Interviewer: The target is a ferrous iron transporter FeoA-like domain-containing protein from the Terrabacteria group.

Target sequence: MPLFLAPLETKIRIAKILTDEKTKHHLLNLGLCVGTEVTVVSHSANDLIIKVLDTTLALNKDTALKIIVA

Starting antibody Fv: VH: EVHLQQSGPELVKPGASVKMSCKTSGYTSTYSSIHWMKQSHGKSLEWIGGIDTELGFATYNQKFKVRATLTVGRSSSTAYMDLRSLTSEDSAVYYCVRRTQNPDEAIIVWGAGTTVTVSS VL: DIVLTQSPGSLTVSLGQRATISCRASESLGTGGYNSLHWYQQKPGQSPKLLIYRASNLAFGIPARFNGSGSGTDFALTINPVEADDVATYFCQQTAEFPWTFGGGTKLEIK

Designer: All structures and outcomes here are computed, not measured, and real binding may differ.

Interviewer: Numbering each chain sequentially, with H: and L: for the antibody's heavy and light chains and no prefix for the target, what happens to binding in H:p.Gln101Glu/L:p.Thr31Val/L:p.Gly32Ala/L:p.Gly33Phe?

Designer: It is predicted to rise, making this mutant the incumbent. H:Gln101 hydrogen-bonds to the Leu5 and Ala6 backbone and touches His43; glutamate instead meets Pro7 and bonds to the Leu8 backbone, as H:Arg99 now does. L:Val31 extends its position's contact from Lys11 to Glu9, Thr10 and Thr39. Where the glycines offer little, L:Ala32 touches Thr39 and makes a backbone bond to Lys51, while L:Phe33 covers Val41 and Lys51. No single mutation can take the credit.

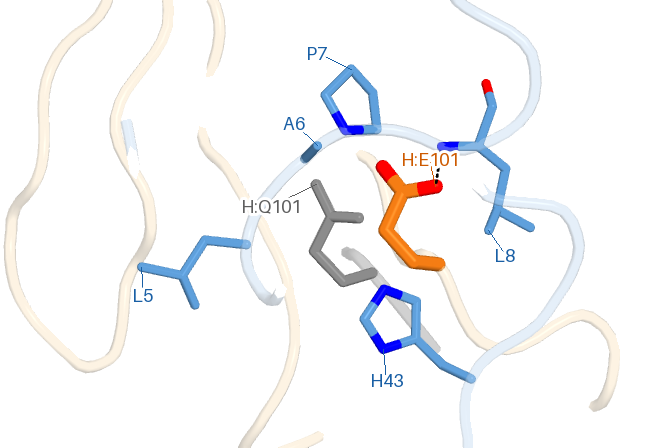
H:p.Gln101Glu, with the old side chain gray, the new one orange, and target residues Leu5 to Leu8 and His43 blue. The close-ups each come from a single predicted structure, whose polar contacts are dashed; the discussion ignores those that don't recur across predictions.

Interviewer: How does H:p.Glu101Met compare with the incumbent in affinity?

Designer: It is a close predicted match, so glutamate stays. Methionine trades Pro7 and the Leu8 hydrogen bond for packing against Leu5 and His43, perhaps an even exchange.

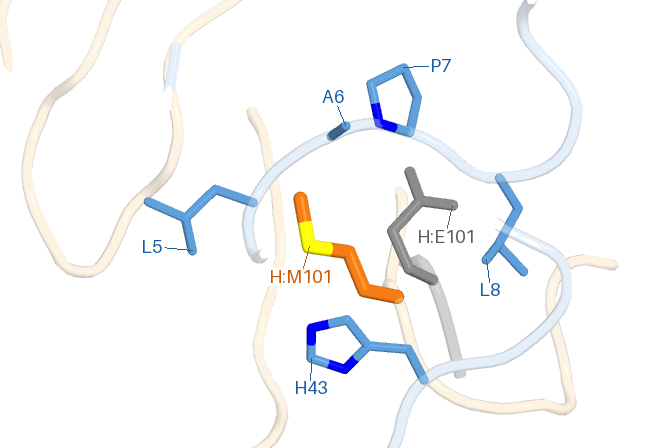
H:p.Glu101Met beside Leu5, Pro7, Leu8 and His43.

Interviewer: Would L:p.Val31Phe make binding worse or better?

Designer: Worse, by prediction. The ring keeps Lys11 and Thr39 but loses Glu9 and Thr10, and the hydrogen bonds from H:Arg99 and L:Ala32 disappear. Compact valine seems to fit better and stays.

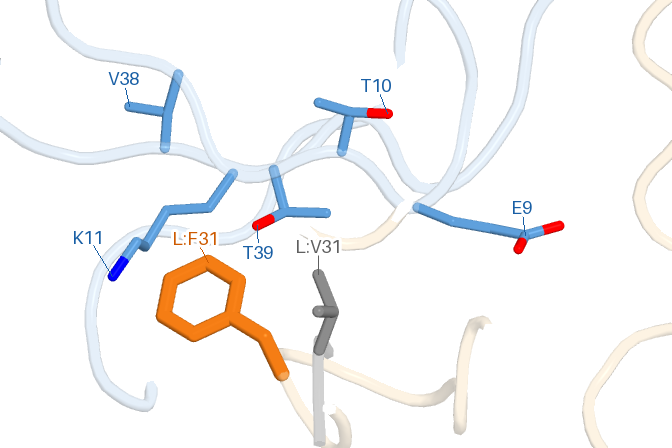
L:p.Val31Phe beside Glu9, Thr10, Lys11 and Thr39.

Interviewer: What happens to binding with L:p.Trp100Gln?

Designer: It is expected to fall sharply. In CDR-L3, tryptophan rests against Pro7 and hydrogen-bonds to Thr10. The mutant cannot be placed reliably on the target, so blaming the lost ring is only an inference.

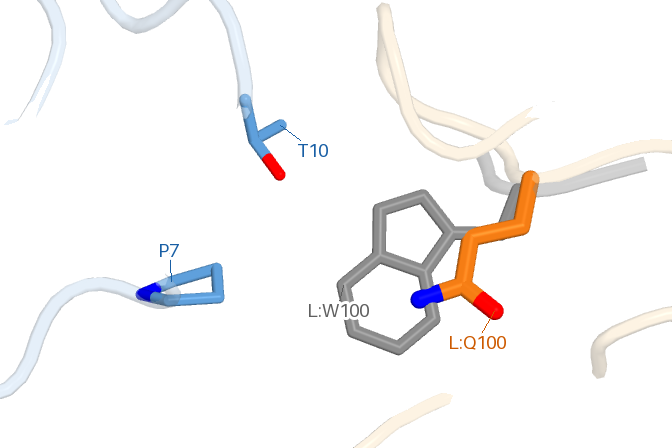
L:p.Trp100Gln with Pro7 and Thr10.

Interviewer: How does H:p.Tyr31Gln measure up to the incumbent?

Designer: Their modelled affinities are similar, and tyrosine stays. Its packing against His43 gives way to a hydrogen bond with that residue and contact with Phe4, which may compensate.

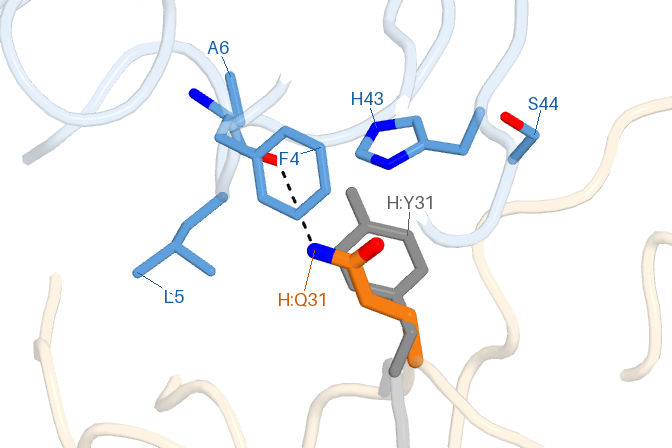
H:p.Tyr31Gln near Phe4, Leu5 and His43.

Interviewer: Would H:p.Arg99Ser/L:p.Tyr34Arg/L:p.Ala96Lys/L:p.Trp100Ala hurt or help?

Designer: It hurts predicted binding badly, and none is kept. In the incumbent, H:Arg99 bonds to Leu8, L:Tyr34 touches Glu9, L:Ala96 pairs backbones with Lys11, and L:Trp100 engages Pro7 and Thr10. The mutant has no trustworthy placement. Losing tryptophan could suffice, but the effects cannot be separated.

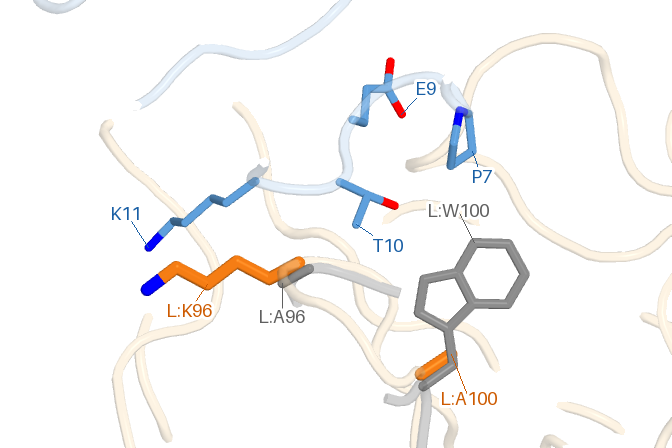
L:p.Ala96Lys/L:p.Trp100Ala laid onto the earlier design's pose, with Pro7, Glu9, Thr10 and Lys11.

Interviewer: What does H:p.Arg99Phe do to binding?

Designer: It is expected to stay put, so arginine remains. Phenylalanine makes no lasting contact. Both hydrogen bonds to Leu8 go, as does the L:Arg54 salt bridge to Glu9, but H:Glu101 shifts to bond with His43, possibly offsetting the losses.

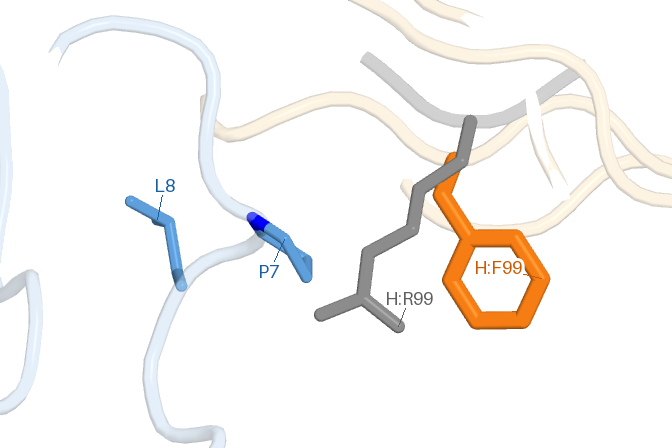
H:p.Arg99Phe with Pro7 and Leu8.

Interviewer: How does H:p.Phe57Trp compare with the incumbent?

Designer: About level in the predictions, and it is not adopted. The larger CDR-H2 ring keeps Pro2 and swaps Leu5 for Met1, apparently one hydrophobic contact for an equivalent one.

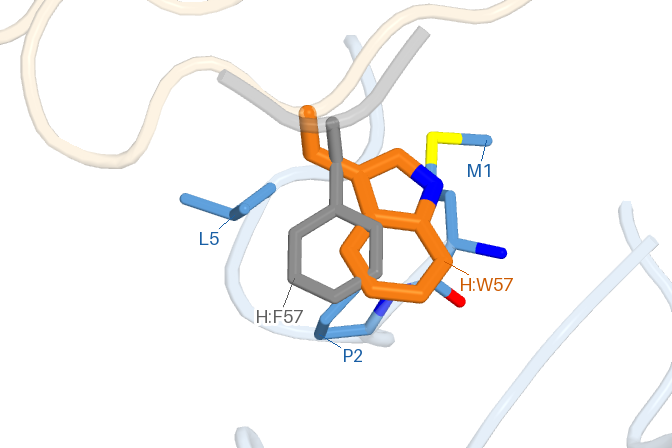
H:p.Phe57Trp beside Met1, Pro2 and Leu5.

Interviewer: Would binding be worse or better with H:p.Ala106Leu?

Designer: Better, as modelled, and this becomes the incumbent. Neither side chain holds a contact with the target, so direct interactions do not explain it. H:Pro103 newly touches Ser42, suggesting that leucine may influence the shape of CDR-H3.

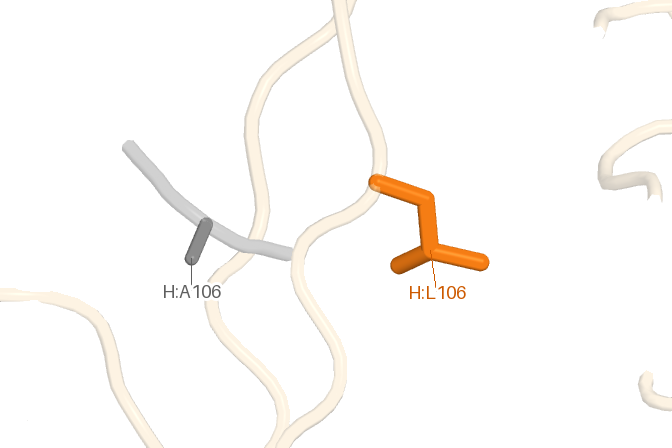
H:p.Ala106Leu, with the old binder laid onto the new pose and no target residue near enough to draw.

Interviewer: What happens with L:p.Trp100Asn?

Designer: Predicted binding drops steeply, so tryptophan stays. Asparagine retains neither the Pro7 packing nor the Thr10 hydrogen bond. As with glutamine, a small amide seems unable to replace a broad ring that also donates a hydrogen bond.

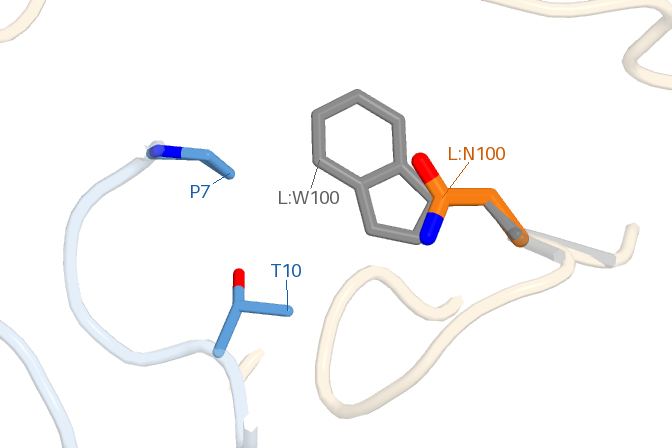
L:p.Trp100Asn with Pro7 and Thr10.

Interviewer: How does H:p.Glu101Met fare against the present incumbent?

Designer: It falls short in computed affinity. Methionine again turns to Leu5 and His43, but the glutamate it replaces now packs against Leu8 as well as bonding to it and touching Pro7. There may simply be more to lose.

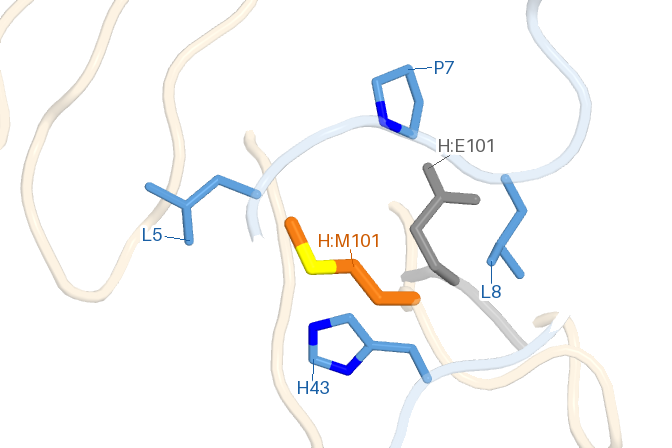
H:p.Glu101Met among Leu5, Pro7, Leu8 and His43.

Interviewer: Would L:p.Ala96Trp weaken or strengthen binding?

Designer: Weaken it greatly, by prediction. The backbone bond to Lys11 survives, and tryptophan gains Glu9, Thr10 and Lys11, while L:Tyr34 reaches Lys51. However, L:Val31 loses the same three residues that tryptophan gains. The ring seems to displace a useful neighbour, and alanine stays.

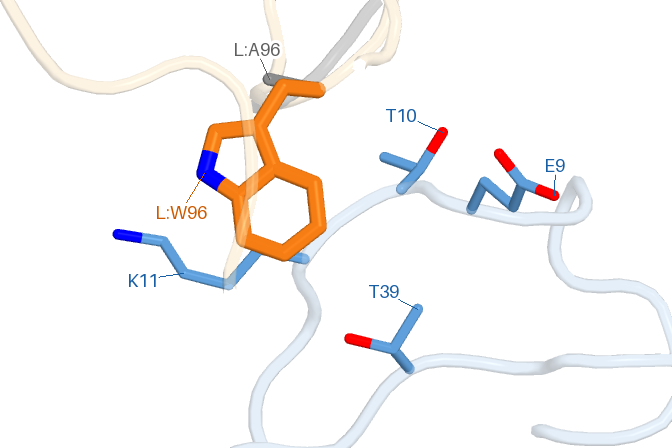
L:p.Ala96Trp beside Glu9, Thr10, Lys11 and Thr39.

Interviewer: What happens to binding in the L:p.Tyr34Lys mutant?

Designer: It is predicted to rise greatly, giving a new incumbent. Tyrosine only lies against Glu9; lysine keeps that contact and adds a salt bridge. L:Ala32 also moves from Thr39 to Glu9. A positive charge beside this carboxylate is the likely benefit.

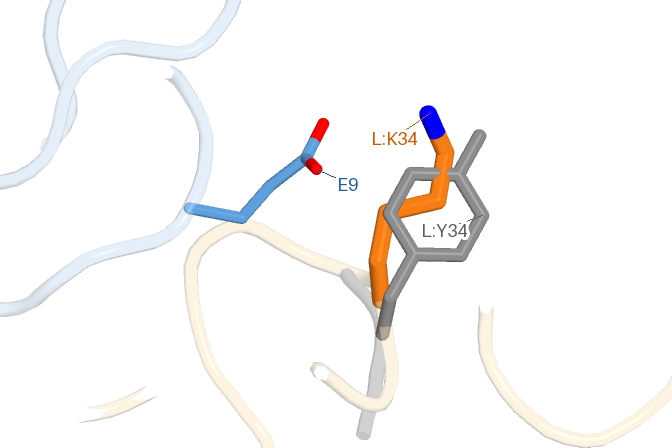
L:p.Tyr34Lys beside Glu9.

Interviewer: How does the reversion L:p.Val31Thr compare?

Designer: Its modelled affinity is far lower, so valine stays. Threonine keeps only Lys11, losing Glu9, Thr10 and Thr39. The H:Arg99 bond to Leu8 also goes, with the contacts from L:Ala32 to Glu9 and L:Phe33 to Lys51. This isolates one of the first mutant's changes. Since the two side chains are similar in shape, valine's nonpolar character probably matters.

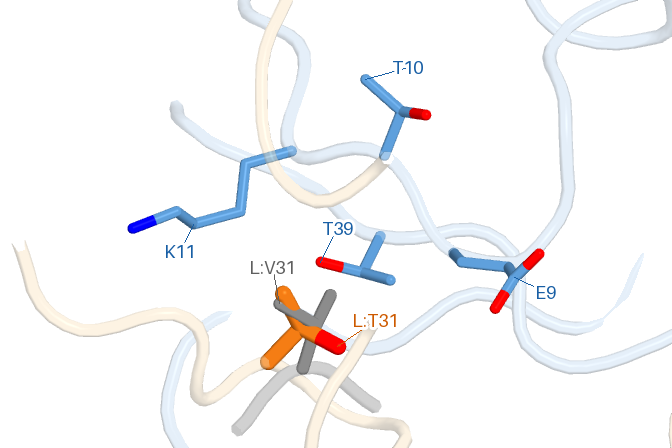
L:p.Val31Thr beside Glu9, Thr10, Lys11 and Thr39.

Interviewer: Would H:p.Tyr31Phe be worse or better?

Designer: Neither, in the predictions, and the incumbent stands. The ring still meets Phe4 and His43, losing a hydrogen bond to the Ala45 backbone and gaining contact with Ser44. The hydroxyl looks dispensable.

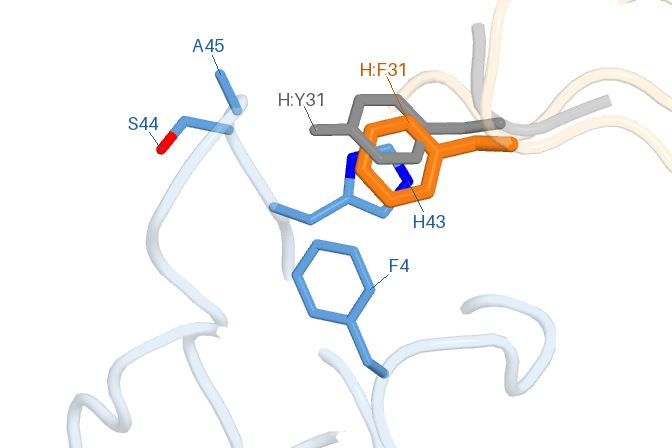
H:p.Tyr31Phe near Phe4, His43, Ser44 and Ala45.

Interviewer: What does H:p.Arg99Val do to binding?

Designer: It is expected to fall a long way, so arginine stays. Valine loses the Leu8 bond and finds no replacement, H:Pro103 leaves Leu8 and Ser42, and L:Ala32 shifts from Glu9 to Thr39 and Lys51. Phenylalanine is tolerated here in an earlier background, so lost charge alone is a doubtful explanation; size or the surrounding mutations may matter.

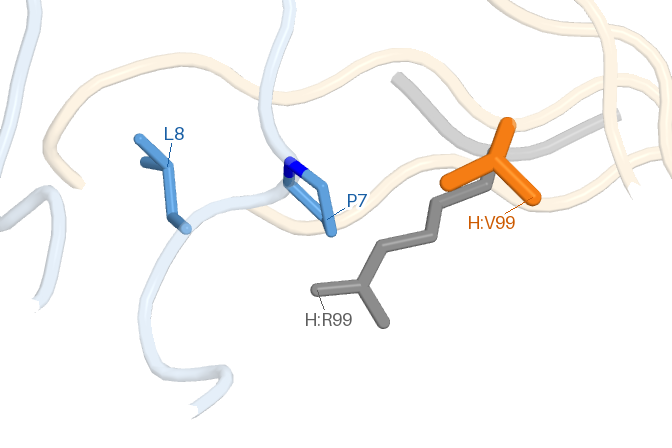
H:p.Arg99Val with Pro7 and Leu8.

Interviewer: Which design is best overall?

Designer: The one carrying H:p.Gln101Glu/H:p.Ala106Leu/L:p.Thr31Val/L:p.Gly32Ala/L:p.Gly33Phe/L:p.Tyr34Lys. It is predicted to bind far better than the start, with a confidently modelled interface.

Its sequence: VH: EVHLQQSGPELVKPGASVKMSCKTSGYTSTYSSIHWMKQSHGKSLEWIGGIDTELGFATYNQKFKVRATLTVGRSSSTAYMDLRSLTSEDSAVYYCVRRTENPDELIIVWGAGTTVTVSS VL: DIVLTQSPGSLTVSLGQRATISCRASESLGVAFKNSLHWYQQKPGQSPKLLIYRASNLAFGIPARFNGSGSGTDFALTINPVEADDVATYFCQQTAEFPWTFGGGTKLEIK

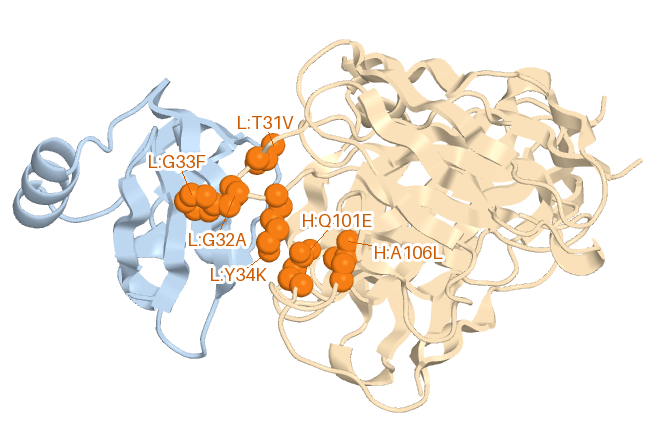
The final complex, with the target pale blue, the binder pale orange and side chains that differ from the start as orange spheres.

Interviewer: What does this target want from a binder?

Designer: The predictions favor a close fit along the loop from Pro7 to Lys11. That means positive L:Lys34 and L:Arg54 at Glu9, compact nonpolar L:Val31 across Glu9 to Lys11, and L:Trp100 against Pro7 and Thr10. H:Glu101 and H:Arg99 hold the Leu8 backbone, while H:Leu106 seems to help indirectly. L:Glu97 pairs with Lys11, and L:Phe33 and L:Phe98 add aromatic packing, though none is tested alone. H:Tyr31 and H:Phe57 tolerate the replacements tried.

The predictions disfavor small polar replacements for L:Trp100, threonine or a bulky ring for L:Val31, tryptophan for L:Ala96, valine for H:Arg99 and, once H:Leu106 is present, methionine for H:Glu101. New contacts appear to be a poor bargain when they cost a well-placed neighbour its own.